# A minibinder for a Bacteroidales nucleotidyltransferase, mutation by mutation

Our target is a nucleotidyltransferase family protein from Bacteroidales, possibly one domain of it: MQTEEILEKLREYKAERGDAYGIETLGLFGSCARGEQLPDSDIDVCVKMKTPSFFSMAGIQNELEELFKCKVDLISLGAIMRPLFKKNLERDAVYV

Our starting design is a 92-residue minibinder: SRRELAEEALRKVEKVKKEVEEDEEIGEVDRKEELYLTKMVHQFFEYVKNNPDLTKKEIAKDIRILKNMAKIMPEKILELITKVLDDFLKKL

The two are predicted to dock like this:
């Protein structure tokens, strides 16, 4: 799946489901955001929610894996993150 | 039993919580974020304890979610939480 197709599906997902989960930010990062994905690559997604919980994270991950028919690595963005991870995310992430 | 394993994991999560509360090297904002992670891990193990019909595959998927949430955290809390989760899954 091409990067632009992934981004369009994420944009539609946020529009349709974002309010149900309180999604403030939804983005693609990693190899898929850089256009370097292999056919079996995981899709790396980051999300910021008003009130994150285990249950909301599980729901979003399940829905995205159903949407993309592949493994999704969902990362919850907090106020604080490790500096190297933050730098890599700021370099690569594409937000919808 | 799975219930007993979950209760053991909950005790381990409480120990991690205390280590975060007592760590003099972390700032107040980081402490709040790390305590929130421990709360989510606690919610997960309560869920497992109260839902005996969960499959090992479903539990492993849920553990991956919690590991992804821990991934951005400082190394110490990431290692502590990952150990609790991995030890539980291995015994399951």

Let's begin with the site. The target offers a helix bearing Phe54, Phe55, Met57 and Ala58, a strand running from Asp73 to Ser76, and a loop holding Ile80, Met81 and Arg82, with Phe85 just beyond. The binder meets this surface mainly with its second and third helices.

Nobody has measured binding here; every structure and outcome is a computed prediction. Each step starts from the best design so far and is compared with it.

## Ile72 to Asp

We first change Ile72 to Asp in the binder's third helix, and the variant scores below the start. Isoleucine rests against the target's Met81 and Phe85, while its backbone hydrogen-bonds to that of Arg82. With aspartate there is no reliable pose, plausibly because a charge is costly to bury among oily side chains. We keep isoleucine.

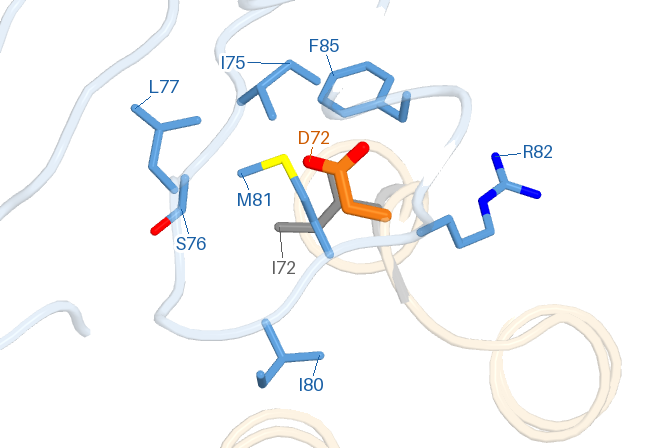
Ile72 to Asp, overlaid on the earlier pose, with the old side chain gray, the new one orange, and target residues including Met81, Arg82 and Phe85 blue. In every panel, a dashed line is a polar contact in that particular model; the description keeps to bonds found in a majority of the models.

## Asn68 to Glu and Met73 to Ile

Next come Asn68 to Glu, in the third helix, and Met73 to Ile, in the following loop. Together they are expected to hurt. Asn68 lies against target Ile75, and Met73 grazes target Arg82. The variant cannot be placed with confidence, and we drop it without knowing which mutation is responsible.

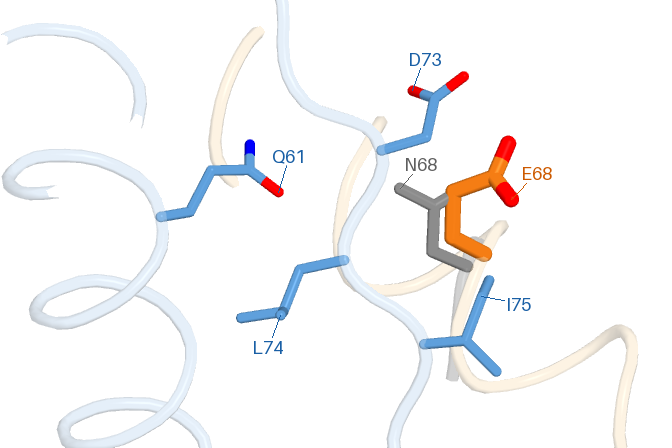
Asn68 to Glu, overlaid on the earlier pose, near target Gln61, Asp73, Leu74 and Ile75.

## Lys71 to Gln

Changing the binder's Lys71 to Gln, in the third helix, scores about level with the start. Lysine touches target Ile75 and hydrogen-bonds through its backbone to target Arg82. Glutamine holds no lasting contact, but binder Gln43 gains a hydrogen bond to the backbone of target Phe54, which may compensate. Lysine stays.

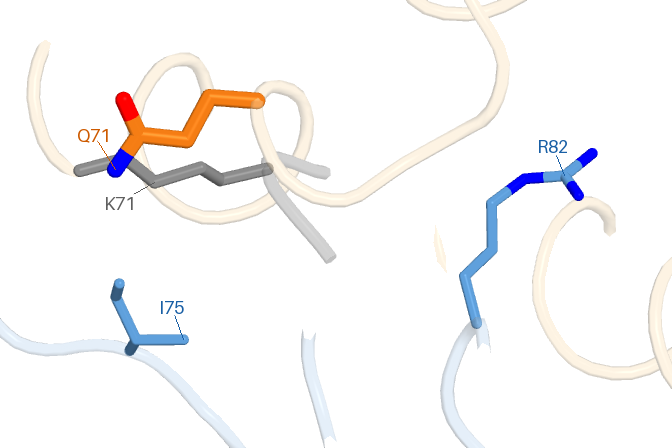
Lys71 to Gln, with target Ile75 and Arg82.

## Asp30 to Gln

In the second helix, Asp30 to Gln scores above the start. Aspartate only brushes target Ile80, whereas glutamine settles against it; a longer, neutral side chain probably makes a better neighbour for isoleucine. Binder Glu33 and Gln43 also gain hydrogen bonds to the target backbone, at Ile80 and Phe54 respectively. We carry Gln30 forward.

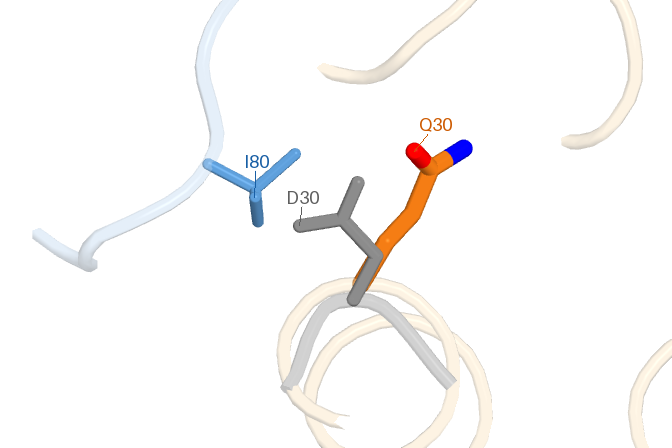
Asp30 to Gln beside target Ile80.

## Phe44 to Leu

Further along that helix, Phe44 to Leu makes little difference. Both side chains lean on target Phe54, which suggests that this contact does not require an aromatic ring from the binder. We stay with phenylalanine.

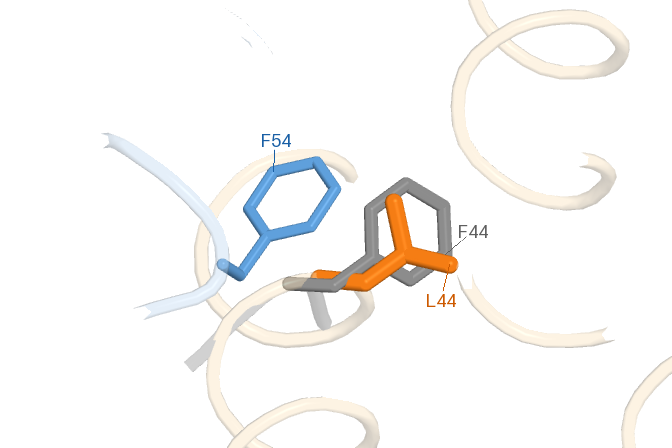
Phe44 to Leu beside target Phe54.

## Lys71 to Gln, with Gln30 in place

We return to the binder's Lys71 to Gln, and now it scores far below the best design so far. The backbone hydrogen bond to target Arg82 disappears, and binder Arg64 loses touch with the target's Lys71 and Val72 backbone. The Gln43 bond arrived with Gln30, so perhaps it can no longer offset a loss. We keep lysine, and note that a mutation's effect can depend on its background.

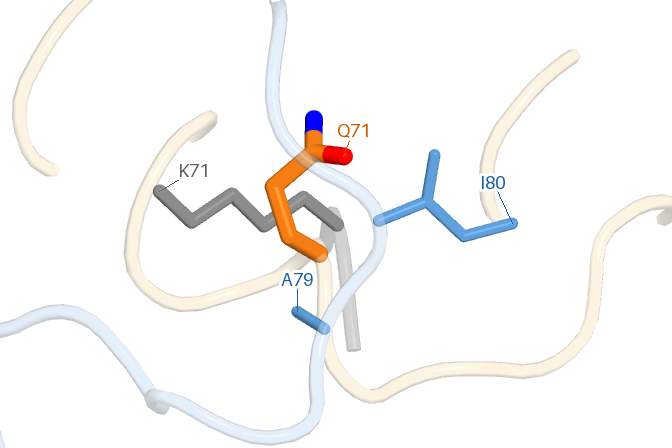
Lys71 to Gln, with the old binder overlaid on the new pose, near target Ala79 and Ile80.

## Met69 to Gln

Met69 to Gln, in the third helix, is expected to help a great deal. Methionine lies on target Met57. Glutamine instead meets target Ser76 and hydrogen-bonds to its backbone, although binder Ile72 loses contact with target Met81. The likely gain is that a neutral amide satisfies an exposed backbone group on the strand. This becomes the best design so far.

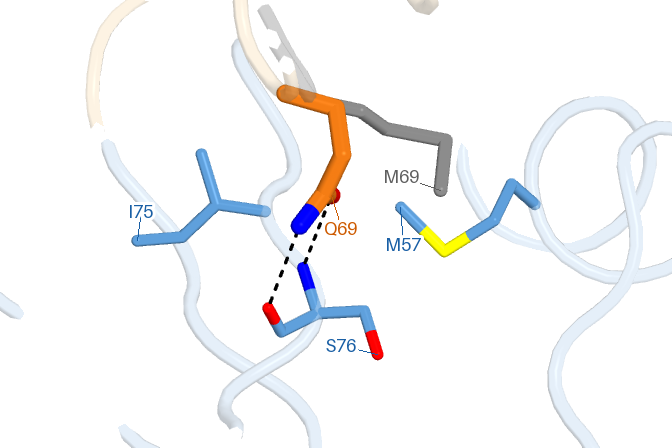
Met69 to Gln, with target Met57, Ile75 and Ser76.

## Met73 to Gly

In the binder's loop, Met73 to Gly scores far below the best design so far. Either residue only skims target Ile80 and Arg82, and binder Ile72 even regains target Met81, so the contacts don't explain the drop. Glycine's flexibility may loosen the loop. Methionine remains.

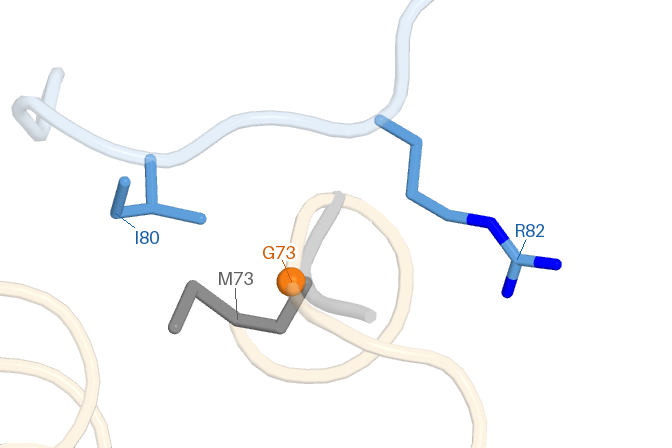
Met73 to Gly near target Ile80 and Arg82.

## Glu33 to Lys and Arg64 to Glu

This step reverses two charges, Glu33 to Lys in the second helix and Arg64 to Glu in the third, and is expected to hurt badly. Glu33 hydrogen-bonds to the backbone of target Ala79 and Ile80, while Arg64 forms salt bridges with target Glu65 and Asp73.

No dependable pose emerges. Lysine cannot accept hydrogen bonds as glutamate does, and Glu64 would face two acids, so either mutation could be at fault. We take neither.

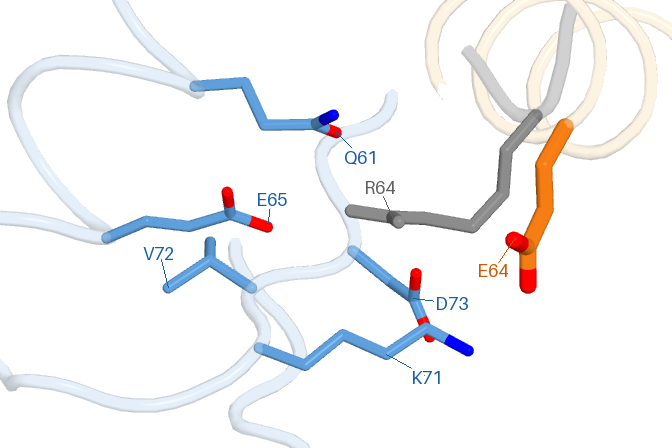
Arg64 to Glu, overlaid on the earlier pose, near target Glu65, Lys71, Val72 and Asp73.

## Phe44 to Val and Ile72 to Ala

Now two side chains shrink, Phe44 to Val and Ile72 to Ala, and the pair scores far below the best design so far. Val44 still reaches target Phe54. Ala72 retains target Phe85 and the Arg82 backbone bond, but loses Ile75. Binder Tyr47 also leaves target Phe54 and Phe55. Thinner packing may be the cause, despite some new contacts elsewhere. Both mutations are discarded.

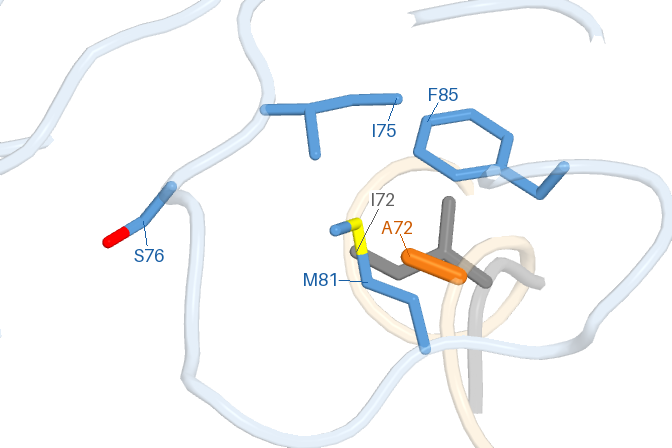
Ile72 to Ala, with target Ile75, Ser76, Met81 and Phe85.

## Leu66 to Phe

Leu66 to Phe, in the third helix, is expected to hurt considerably. Leucine hardly reaches target Phe54; phenylalanine presses against it, while binder Met40 loses target Pro52. The ring may be nudging the helices out of position, so an added contact need not be a gain. Leucine stays.

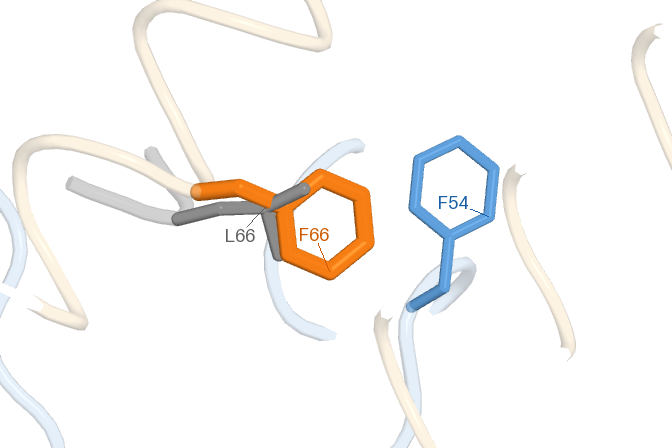
Leu66 to Phe beside target Phe54.

## Lys61 to Arg

With Lys61 to Arg, earlier in the same helix, the design scores about the same. Arginine preserves the hydrogen bond to target Asn62 but gives up the salt bridge to target Glu65, hinting that this bridge contributes little. We retain lysine.

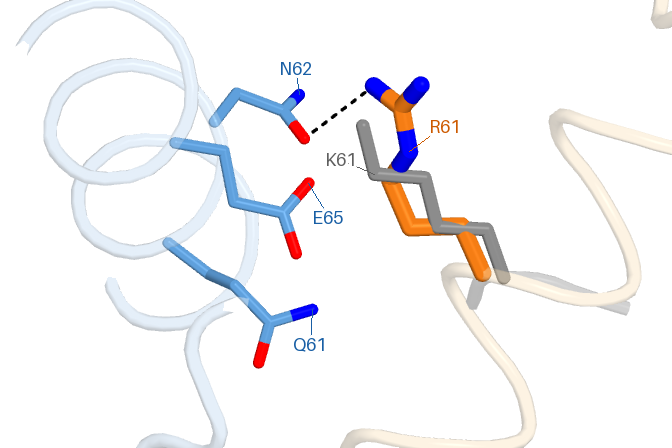
Lys61 to Arg, with target Gln61, Asn62 and Glu65.

## Ile72 to Lys and Met73 to Tyr

Where the third helix meets the loop, Ile72 to Lys and Met73 to Tyr together score far below the best design so far. Ile72 currently sits against target Ile75 and Phe85, with Met73 at the fringe of the interface. The variant's placement is uncertain. A charge in that hydrophobic patch is a reasonable suspect, though tyrosine may contribute. Neither is kept.

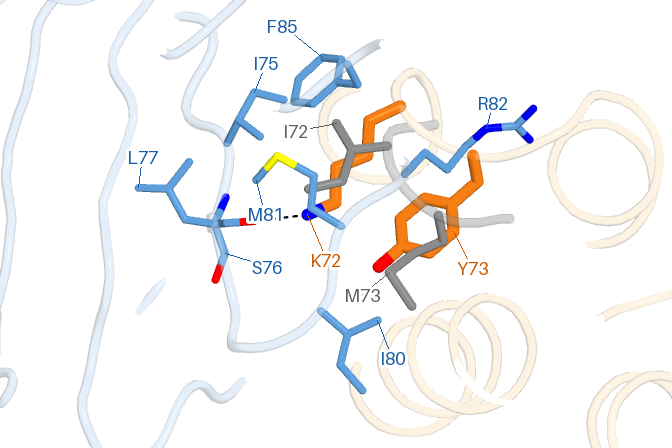
Ile72 to Lys and Met73 to Tyr, near target Ile75, Ile80, Met81, Arg82 and Phe85.

## Tyr47 to Trp

Tyr47 to Trp, in the second helix, is expected neither to help nor to hurt. Tyrosine spans target Phe54 and Phe55, whereas tryptophan touches only Phe55, and binder Met40 trades target Pro52 for Met57. The larger ring seems merely to rearrange the packing, so tyrosine stays.

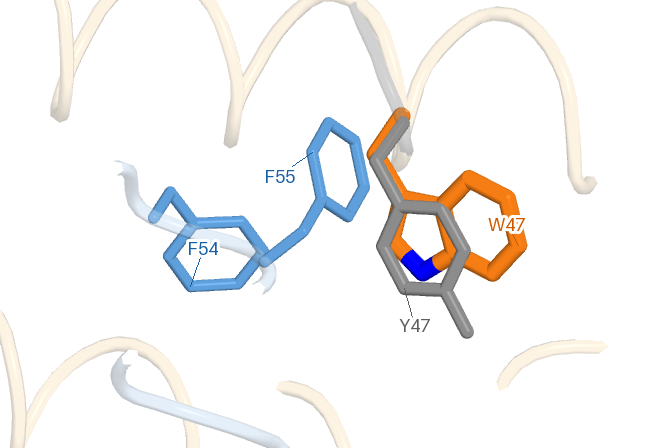
Tyr47 to Trp, with target Phe54 and Phe55.

## Gln69 to Leu

Back in the third helix, Gln69 to Leu scores far below the best design so far. The hydrogen bond to target Ser76 goes, and leucine turns to target Met57, which binder Ile65 no longer touches. Both hydrophobic residues tried here trail glutamine, supporting the idea that the backbone bond matters. We hold on to Gln69.

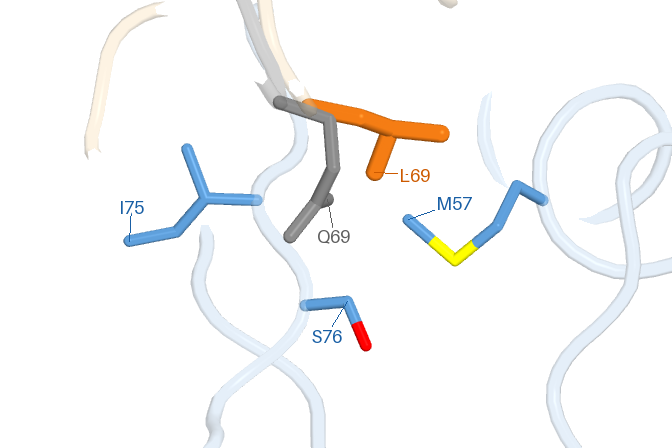
Gln69 to Leu, with target Met57, Ile75 and Ser76.

## Tyr36 to Gln and Ile65 to Leu

Pair Tyr36 to Gln, in the second helix, with Ile65 to Leu, in the third, and the result scores above the best design so far. At this stage neither residue at position 36 has a stable target contact. Leu65 keeps isoleucine's contacts with target Met57, Ala58 and Gln61 and adds Leu74, while binder Arg64 loses its bonds to target Glu65 and Val72.

Leucine's shape may fit better between the target's helix and strand, but we cannot separate the two mutations. Both go forward.

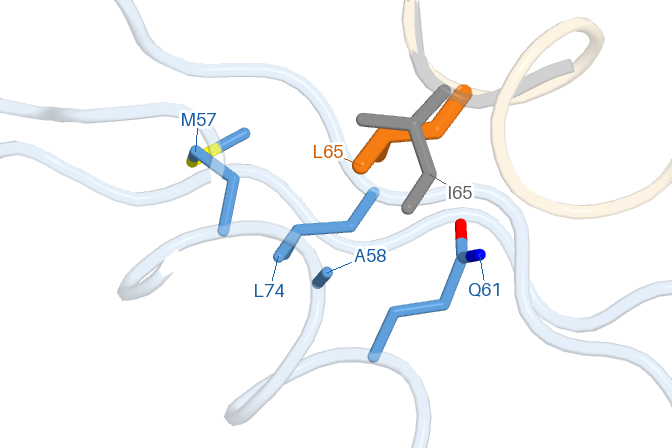
Ile65 to Leu, with target Met57, Ala58, Gln61 and Leu74.

## Glu33 to Ile and Gln69 to Asp

Combining Glu33 to Ile with Gln69 to Asp is expected to hurt severely. Both original side chains hydrogen-bond to target backbone, in the loop and at Ser76 respectively, and the variant has no trustworthy pose. Isoleucine's side chain cannot make such bonds, and aspartate is shorter than glutamine and lacks its donor group. Either could explain the result, and we keep neither.

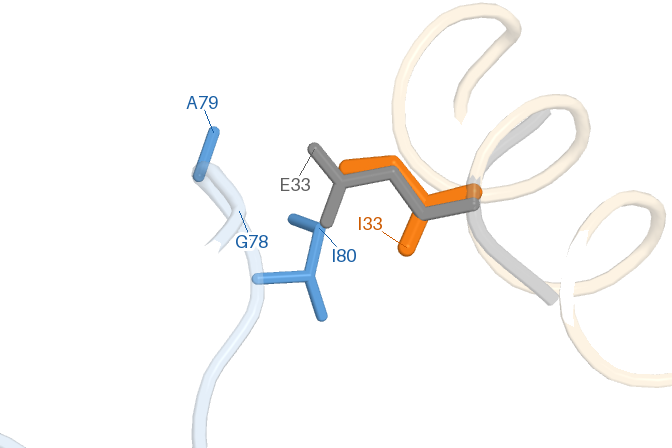
Glu33 to Ile, overlaid on the earlier pose, near target Gly78, Ala79 and Ile80.

## Glu33 to Phe and Leu65 to Phe

Two rings come next, Glu33 to Phe and Leu65 to Phe, and the variant scores far below the best design so far. Phe33 covers target Leu77, Gly78, Ile80 and Met81 but forfeits the backbone hydrogen bonds. Phe65 gains target Phe54 at the expense of Ala58 and Leu74, and binder Asn68 loses its hydrogen bond to target Asp73. Bulk appears a poor substitute for these contacts, and the pair is set aside.

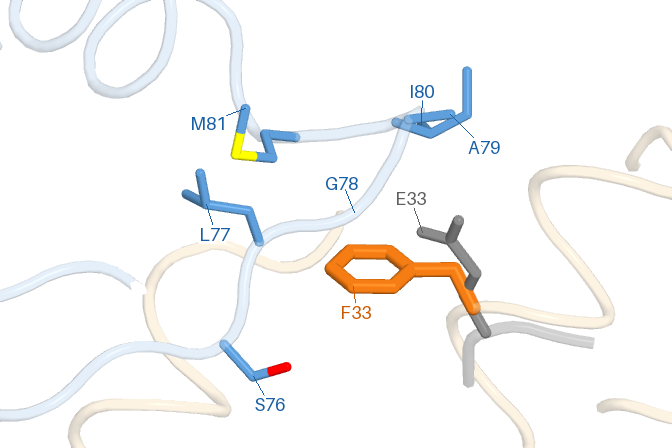
Glu33 to Phe, with target residues Ser76 through Met81.

## Lys71 to Arg

Changing the binder's Lys71 to Arg leaves the prediction essentially unchanged. Lysine now makes only glancing contact with target Arg82, and arginine, carrying the same charge, does likewise. Lysine stays.

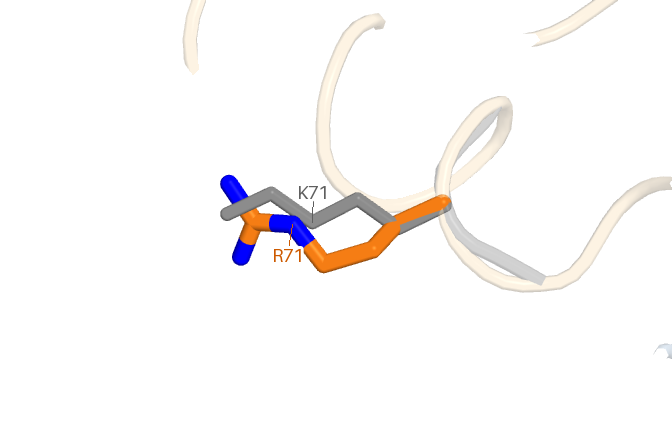
Lys71 to Arg, with no target residue near enough to draw.

## What the predictions favor

The best design overall comes from the step pairing Tyr36 to Gln with Ile65 to Leu, and also carries Asp30 to Gln and Met69 to Gln. It scores far above the start, with a confidently predicted interface.

Here is its sequence: SRRELAEEALRKVEKVKKEVEEDEEIGEVQRKEELQLTKMVHQFFEYVKNNPDLTKKEIAKDIRLLKNQAKIMPEKILELITKVLDDFLKKL

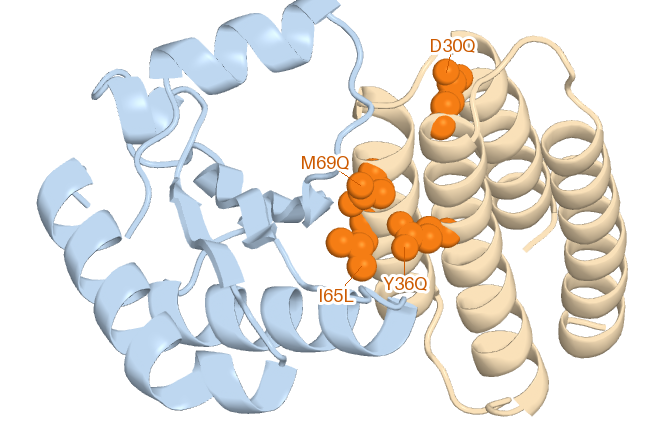
The whole final complex, with the target pale blue, the binder pale orange, and side chains that differ from the start as orange spheres.

So what does this target want? The predictions favor polar side chains that reach its exposed backbone. The clearest case is binder Gln69, bonded to target Ser76. Glu33 plays a similar role at target Ala79 and Ile80, though it is never mutated alone. Nearby, a neutral Gln30 is preferred to aspartate against target Ile80.

They also favor medium-sized hydrophobic side chains on the third helix: Leu65 between target Met57 and Leu74, and Ile72 against target Ile75 and Phe85. Around the target's Phe54 and Phe55 there is some freedom, with phenylalanine or leucine at binder position 44 and tyrosine or tryptophan at 47. Binder positions 61 and 71 accept lysine or arginine, and Arg64 supplies a positive partner for target Asp73.

On the binder, the predictions argue against aspartate at 72, methionine or leucine at 69, phenylalanine at 66, glycine at 73 and, once Gln30 is present, glutamine at 71. With less certainty, because the mutations come in pairs, they also discourage replacing Glu33, reversing the charge of Arg64, putting a ring at 65 or lysine at 72, and shrinking positions 44 and 72 together.